An arginine on a loop of the target stands out at this site, with the binder's glutamates and several other side chains gathered around it. The target is the gliding motility lipoprotein GldH from Saprospiraceae, and our starting point is a 90-residue minibinder. Nothing here is measured in a lab: every structure and outcome is a computer prediction.

Target sequence: MIRAAFIAFTFLLTLSACDRGVLVSEKWKWKDQQWINGDKKSFVMEALDTTTVYQMDIQLSHEETYKYQNLYIKTLTKYPSGKEVSSVTSLELINEDGSWAGDKGEGGRKVDIPLQHRFTFPEVGSYTWSVEPFMRVDTVEGINSLKVVCRQVKE

Starting binder: MIELEKLISGVFPEEIKERARKLFKEFQEKIKDREFSEDNEEEVEEELEKYIREGFKERGIDLSSFEFEEILQMGWVYIKIFLKEKENNQ

Predicted structure:
Amino acid sequence: MIRAAFIAFTFLLTLSACDRGVLVSEKWKWKDQQWINGDKKSFVMEALDTTTVYQMDIQLSHEETYKYQNLYIKTLTKYPSGKEVSSVTSLELINEDGSWAGDKGEGGRKVDIPLQHRFTFPEVGSYTWSVEPFMRVDTVEGINSLKVVCRQVKE
Amino acid sequence: MIELEKLISGVFPEEIKERARKLFKEFQEKIKDREFSEDNEEEVEEELEKYIREGFKERGIDLSSFEFEEILQMGWVYIKIFLKEKENNQ
Repeated sequence: MIRAAFIAFTFLLTLSACDRGVLVSEKWKWKDQQWINGDKKSFVMEALDTTTVYQMDIQLSHEETYKYQNLYIKTLTKYPSGKEVSSVTSLELINEDGSWAGDKGEGGRKVDIPLQHRFTFPEVGSYTWSVEPFMRVDTVEGINSLKVVCRQVKE
Repeated sequence: MIELEKLISGVFPEEIKERARKLFKEFQEKIKDREFSEDNEEEVEEELEKYIREGFKERGIDLSSFEFEEILQMGWVYIKIFLKEKENNQ
């Protein structure tokens, strides 16, 4: 009874915590502003059907002293079937005029970057999504935080 | 998977971007049959760096150290993706 009620209550709270079609919202912070090569951040997404349309957005916070115009990231998606798909994406941090794209925040710049505009999950089940830096250097300096949100959009 | 034009990012004169694209493709051809491993990754990176540096010098294009590091970063990402894709297609 108590354990079954706790599981049901936890499941209900999880559903209630999903703000208007938010499937997942995860955030990681680096106290020393160093994101080390190979440091994967990951989460699980549960796809209930193959027709609901989602979007995935990233919010990156970086120091004013960040020394590149972009941040390359490698993402890996593990499908319920065990299929793995990886991609390399450039997170653009500079406007065309050479100024930082982000707004002031978290002691530096905070930039919102659409990662995938509209997509569906090709399989029902649990997907593991992960991200790591894909830069030539072993340590990416000047990274404060990374937030990833996957949310439902209307068709 | 990744197109060279989409890979080259940031604010650069078009002349520099066009030169970088050509150098990356030329280097890709140079190494297309080379096996890639943890043992030779540093060697390939050093060769790429030299190829890019000499390729811009050949055209009389003087890159700042900042500009060079950005271009080298882009070139390395391009080559690493190419080698990964070649490995996966075997």

That arginine is Arg136. The binder's third helix lies against it and against target Tyr68, Tyr72 and Phe134, while the binder's N-terminal loop runs past target Gln69 and Glu92.

## Ser9 to Lys, Glu70 to Asn

Binder Ser9, in the loop, hydrogen-bonds to target Asn70 and Glu92. Binder Glu70, on helix 3, rests against target Tyr68 and Gln69 and hydrogen-bonds to the Gln69 backbone. Carrying both substitutions, the binder is predicted to outperform the starting design, and it becomes the running best.

Lys9 trades its hydrogen bonds for packing against Glu92, and the new asparagine keeps the backbone bond. A neutral amide may suit that spot better than an acid, though we cannot credit either substitution alone.

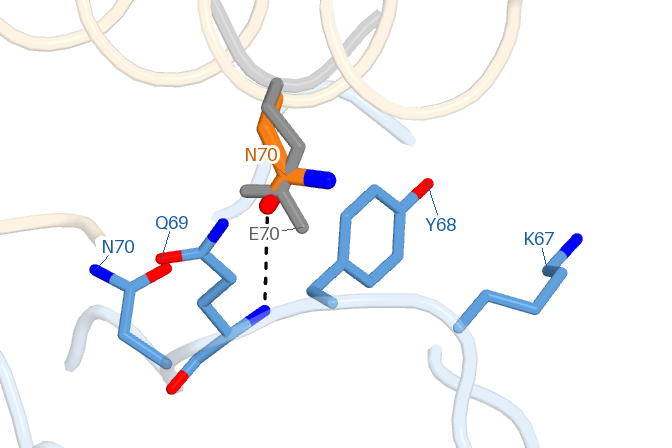
Glu70 to Asn beside target Lys67, Tyr68 and Gln69, with the old side chain gray, the new one orange and target residues blue. Only one of the repeated predictions is pictured each time, with dashes for its possible hydrogen bonds; the text counts only contacts that most of the models share.

## Val11 to Lys, Glu69 to Tyr, Val77 to Tyr

Binder Val11 touches target Glu96 and bonds through its backbone to target Gln69. On helix 3, Glu69 forms a salt bridge with target Arg136, and Val77 sits against target Tyr72 and Phe134. Swap in all three and the binder ends up far weaker in the prediction.

It cannot be placed reliably on the target. Losing the salt bridge or crowding the aromatic rings could each contribute.

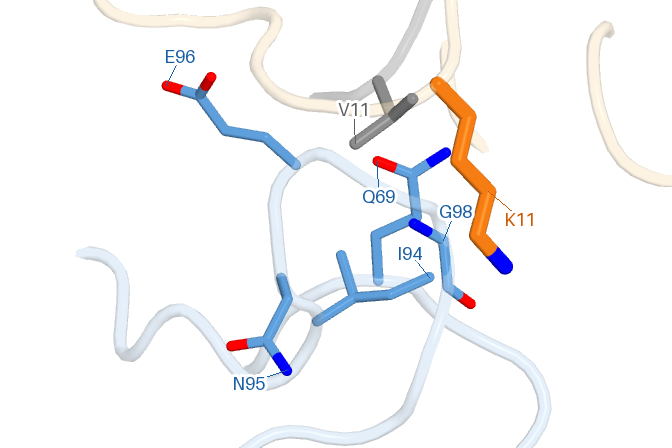
Val11 to Lys, overlaid on the earlier design's pose, near target Gln69, Ile94 and Glu96.

## Ser65 to Asp

Binder Ser65, on helix 3, makes no lasting contact with the target. When you put aspartate there, predicted affinity rises, and we keep it.

The aspartate makes no lasting contact either. Elsewhere, binder Trp76 picks up target Phe134 and Met135, while binder Glu45 lets go of Arg136. These shifts offer no clear explanation.

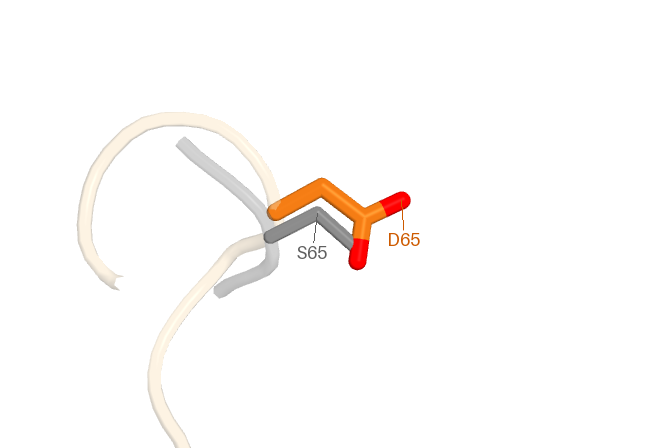
Ser65 to Asp, with no target residue near enough to draw.

## Ile81 to Ala

Farther along helix 3, Ile81 lies against target Val88 and Phe134. The alanine substitution greatly reduces predicted affinity.

Alanine still touches Phe134 but no longer reaches Val88. This hydrophobic patch probably needs a side chain large enough to cover both.

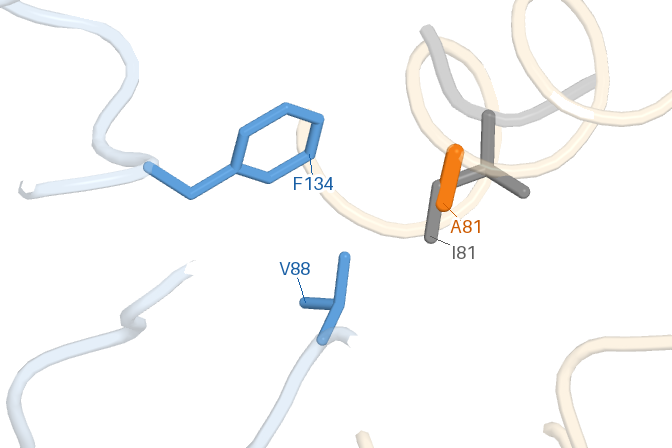
Ile81 to Ala beside target Val88 and Phe134.

## Leu7 to Thr, Val11 to Asn, Gln73 to Phe

Binder Leu7 and Val11 make backbone hydrogen bonds to target Tyr72 and Gln69, respectively. Binder Gln73 nestles among target Tyr68, Tyr72, Met135 and Arg136, bonding to the arginine's backbone. This variant is predicted to bind far worse.

No dependable complex emerges. A rigid ring replacing the enclosed amide at 73 is a plausible cause, but the substitutions are not separated here.

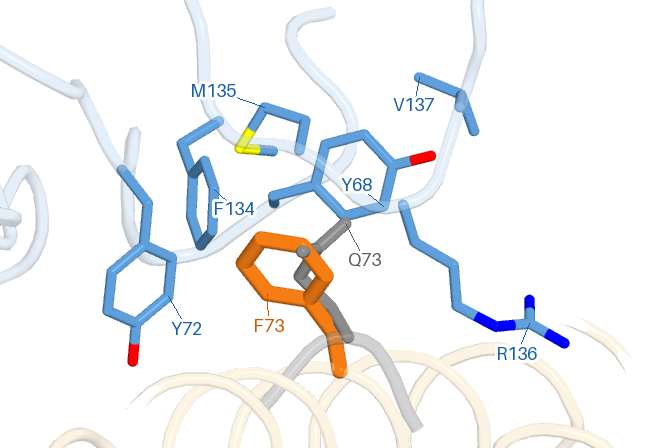
Gln73 to Phe among target Tyr68, Tyr72, Met135 and Arg136.

## Asn70 to Asp

Binder Asn70 contacts target Tyr68 and Gln69 and hydrogen-bonds to the Gln69 backbone. All told, the aspartate variant is computed to bind much more weakly.

Aspartate still bonds to Gln69, but the backbone bond and the packing go. The two side chains are nearly identical in shape, so the likely problem is exchanging a hydrogen-bond donor for a negative charge.

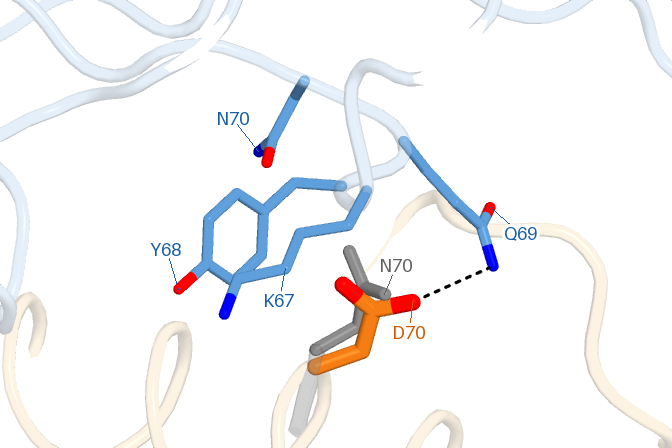
Asn70 to Asp beside target Lys67, Tyr68 and Gln69.

## Leu72 to Ala

Leu72, on the binder's third helix, leans on target Arg136. Here is the binder carrying alanine instead, which underperforms the running best in predicted binding.

Alanine still touches the arginine, and binder Glu45 and Glu49 gain salt bridges to it. Those apparently cannot make up for leucine's larger nonpolar surface.

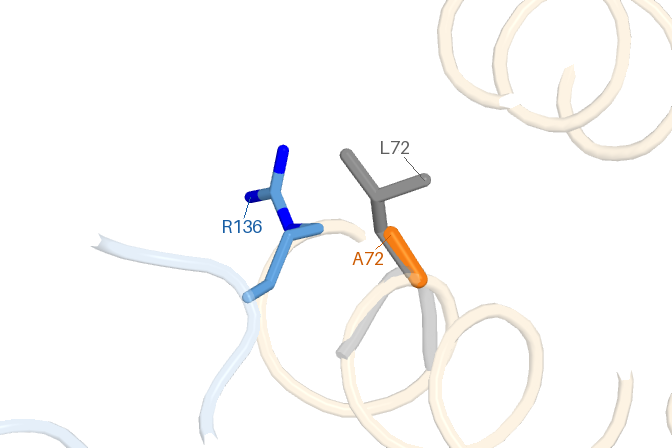
Leu72 to Ala beside target Arg136.

## Ile2 to Lys, Leu7 to Phe, Phe12 to His

In the binder's loop, Ile2 has no consistent partner, Leu7 bonds through its backbone to target Tyr72, and Phe12 rests on target Gln69. Swap in these three and the binder is expected to bind much like the running best, so we leave them behind.

Phe7 keeps the backbone bond, which needs no particular side chain. Lys2 finds no partner and His12 only grazes Gln69. These positions seem fairly tolerant.

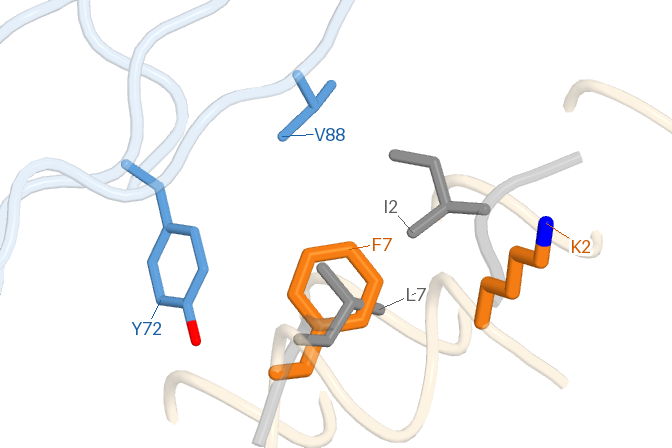
Leu7 to Phe and Ile2 to Lys, with target Tyr72 and Val88.

## Asn70 to Asp, Met74 to Tyr

Binder Asn70 holds the backbone of target Gln69, and Met74, one helical turn along, touches target Tyr72. When you put both substitutions in, predicted affinity falls steeply.

The binder's placement is too uncertain to read contacts from. Aspartate at 70 is already very costly alone, so we learn only that tyrosine at 74 does not rescue it.

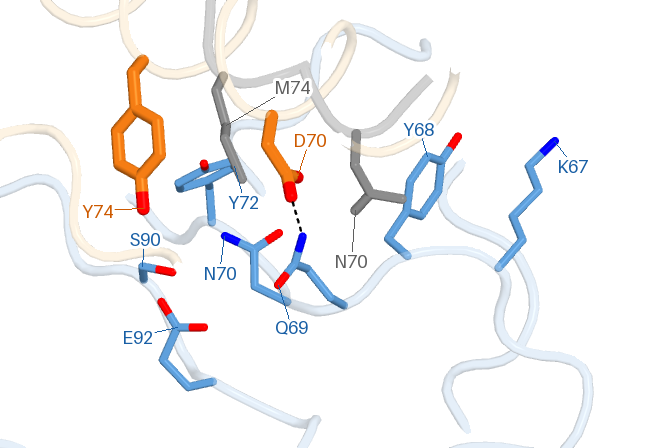
Asn70 to Asp and Met74 to Tyr, with target Tyr68, Gln69, Tyr72 and Glu92.

## Phe66 to Tyr

Binder Phe66, on helix 3, lies along target Lys67, Tyr68 and Gln69. The tyrosine substitution enhances modelled affinity and joins the running best.

The ring keeps Lys67 and Gln69 and loses Tyr68. A hydroxyl may be comfortable beside this polar loop, but no new hydrogen bond appears to explain the gain.

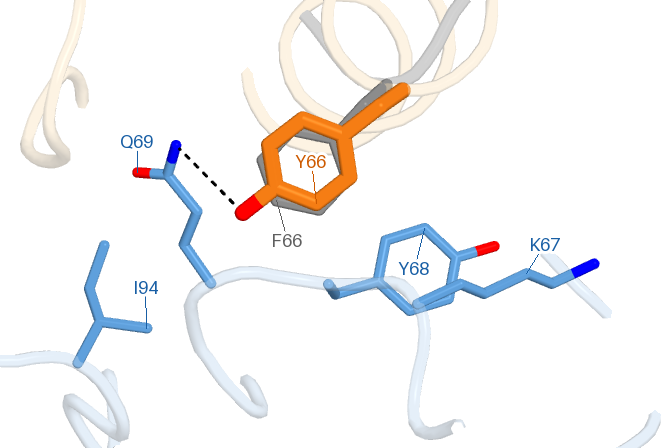
Phe66 to Tyr beside target Lys67, Tyr68 and Gln69.

## Val11 to Asn, Leu72 to Ile, Gln73 to Asn

Binder Val11 now touches target Ile94 and Glu96, while binder Leu72 and Gln73 both engage target Arg136. This variant is predicted to bind worse.

Asn11 shifts its packing to target Gly98, Ile72 stays on the arginine, and Asn73 keeps glutamine's partners and backbone bond. Binder Trp76 loses Phe134 and Met135, but the contacts do not identify the responsible substitution.

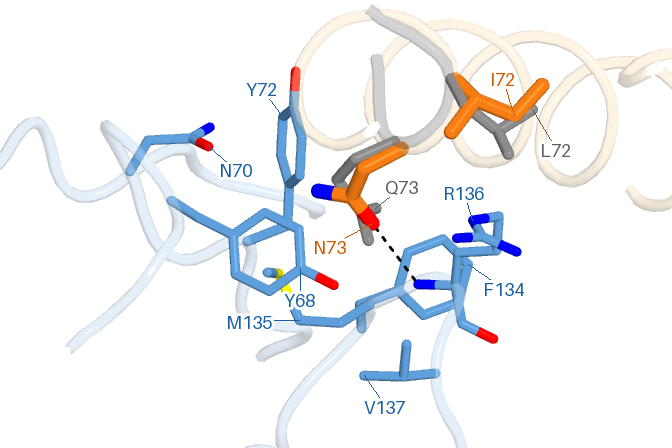
Gln73 to Asn and Leu72 to Ile, with target Tyr68, Tyr72, Met135 and Arg136.

## Gln73 to Tyr

Binder Gln73 sits among target Tyr68, Tyr72 and Met135, bonded to the Arg136 backbone. All told, the tyrosine variant binds far more weakly in the computation.

As with the variant containing phenylalanine here, no trustworthy arrangement results. This time the substitution stands alone, suggesting that an aromatic ring does not fit.

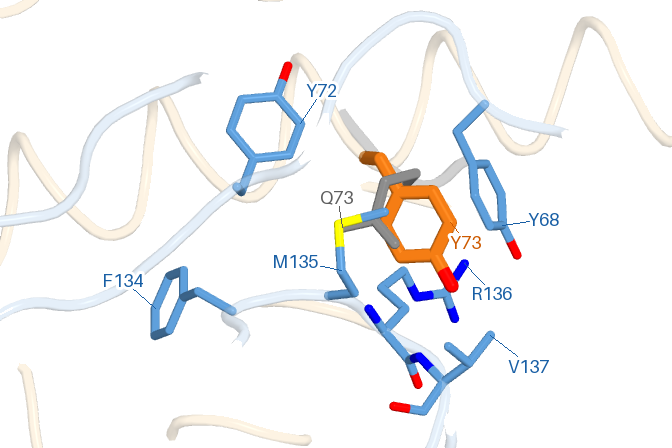
Gln73 to Tyr among target Tyr68, Tyr72, Met135 and Arg136.

## Tyr66 to Lys, Glu69 to Gln

Binder Tyr66 covers target Lys67 and Gln69, and binder Glu69 pairs with target Arg136. Carrying both substitutions, the binder is predicted to fall short of the running best.

Lys66 hardly meets the like-charged Lys67, and the salt bridge to Arg136 becomes a hydrogen bond. Either change could account for the loss.

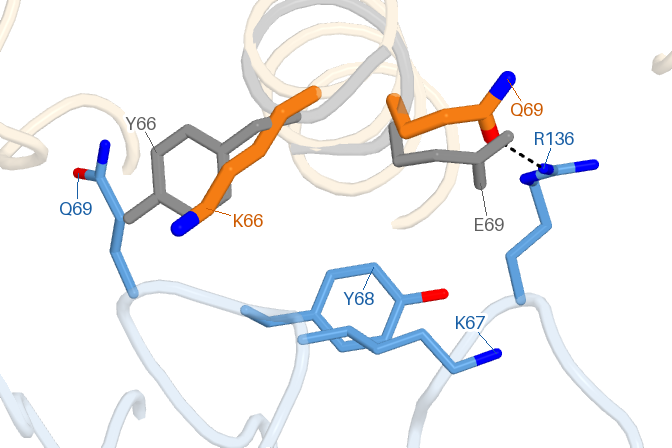
Glu69 to Gln and Tyr66 to Lys, with target Lys67, Tyr68, Gln69 and Arg136.

## Gln73 to Met

Binder Gln73 both fills space beside the target's tyrosines and hydrogen-bonds to the Arg136 backbone. Swap in methionine and we end up with a weaker predicted binder.

Methionine touches the same target residues but lacks that bond. The polar tip therefore seems to matter as well as the fit.

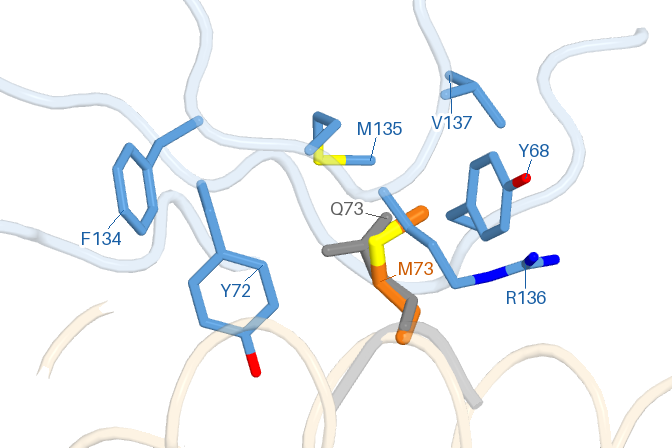
Gln73 to Met among target Tyr68, Tyr72, Met135 and Arg136.

## Val11 to Asn, Gln73 to Asn, Met74 to Gln

Binder Val11 contacts target Gln69, Ile94 and Glu96. On helix 3, Gln73 holds the target's Arg136 backbone, and Met74 now only brushes target Gln69 and Tyr72. When you put these three substitutions in, predicted affinity rises, and all are carried forward.

Asn11 moves to target Gly98, Asn73 keeps the backbone bond, and Gln74 settles against Tyr72. Binder Glu45 regains its salt bridge to Arg136. The same two asparagines fare worse alongside Leu72 to Ile, so the difference lies in keeping Leu72, adding Gln74, or both.

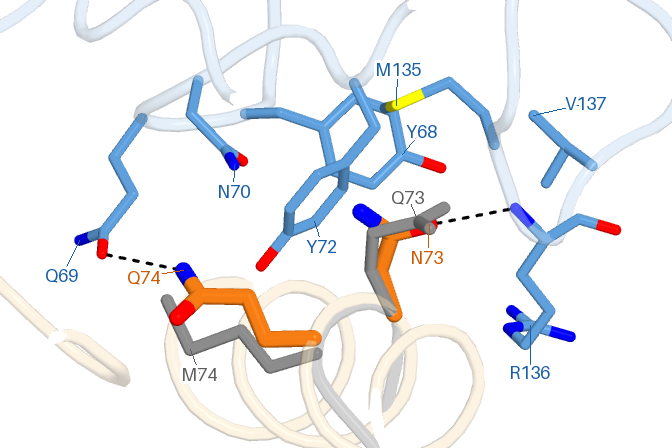
Gln73 to Asn and Met74 to Gln, with target Tyr68, Tyr72, Met135 and Arg136.

## Phe12 to Arg, Trp76 to Tyr

Binder Phe12 rests on target Gln69, and Trp76, on helix 3, lies against target Arg136. Together the substitutions sharply reduce predicted affinity.

Arg12 hydrogen-bonds to Gln69, and Tyr76 still touches Arg136. The smaller ring may cover the arginine less well, or the lost packing at 12 may matter; we cannot tell which.

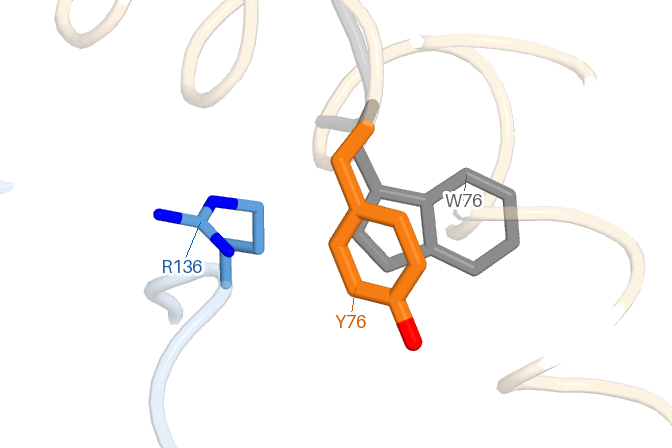
Trp76 to Tyr beside target Arg136.

## Leu7 to Thr, Lys25 to Leu, Arg59 to Lys, Lys84 to Leu

Binder Leu7 only skims target Tyr72. Lys25, Arg59 and Lys84, on the binder's first, second and third helices, have no persistent target contact. This variant is predicted to bind better and becomes the running best.

Of the new residues, only Leu84 reaches the target, lightly touching Phe134. Binder Lys9 gains a salt bridge to target Glu92, which may help, but no single substitution can take the credit.

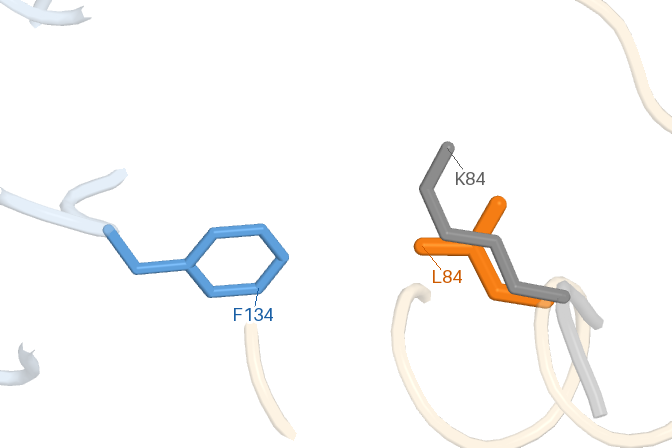
Lys84 to Leu beside target Phe134.

## What this target wants

That variant is the best overall, with a confidently modelled interface and far better predicted binding than the start.

Final binder: MIELEKTIKGNFPEEIKERARKLFLEFQEKIKDREFSEDNEEEVEEELEKYIREGFKEKGIDLSDYEFENILNQGWVYIKIFLLEKENNQ

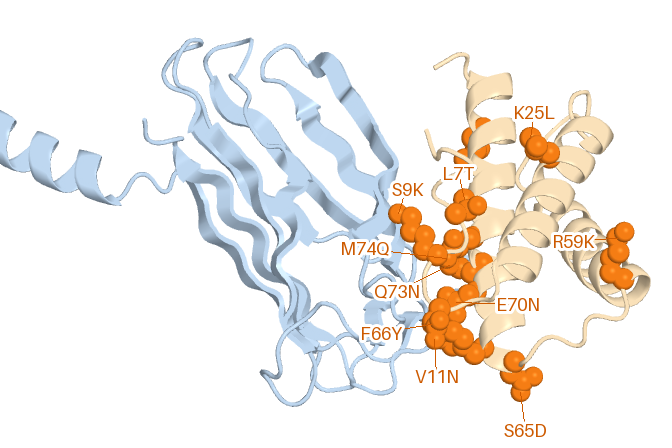
The whole final complex, with the target pale blue, the binder pale orange and side chains that differ from the start as orange spheres.

The predictions favor a binder that surrounds target Arg136. Binder Glu45 and Glu69 supply opposite charge, while Leu72 and Trp76 supply broad surfaces, although only the leucine is tested alone. At binder position 73, they favor an amide, glutamine or asparagine, that reaches the arginine's backbone.

Along the target loop from Lys67 to Gln69, they favor neutral asparagine at binder position 70 and tyrosine at 66. Over target Val88 and Phe134, they favor a sizeable hydrophobic residue such as binder Ile81. Binder Gln74 and Val77 cover target Tyr72, and binder Lys9 pairs with target Glu92, though their separate contributions are unknown.

The predictions argue against aspartate at binder position 70, an aromatic ring or methionine at 73, and trimming 72 or 81 to alanine.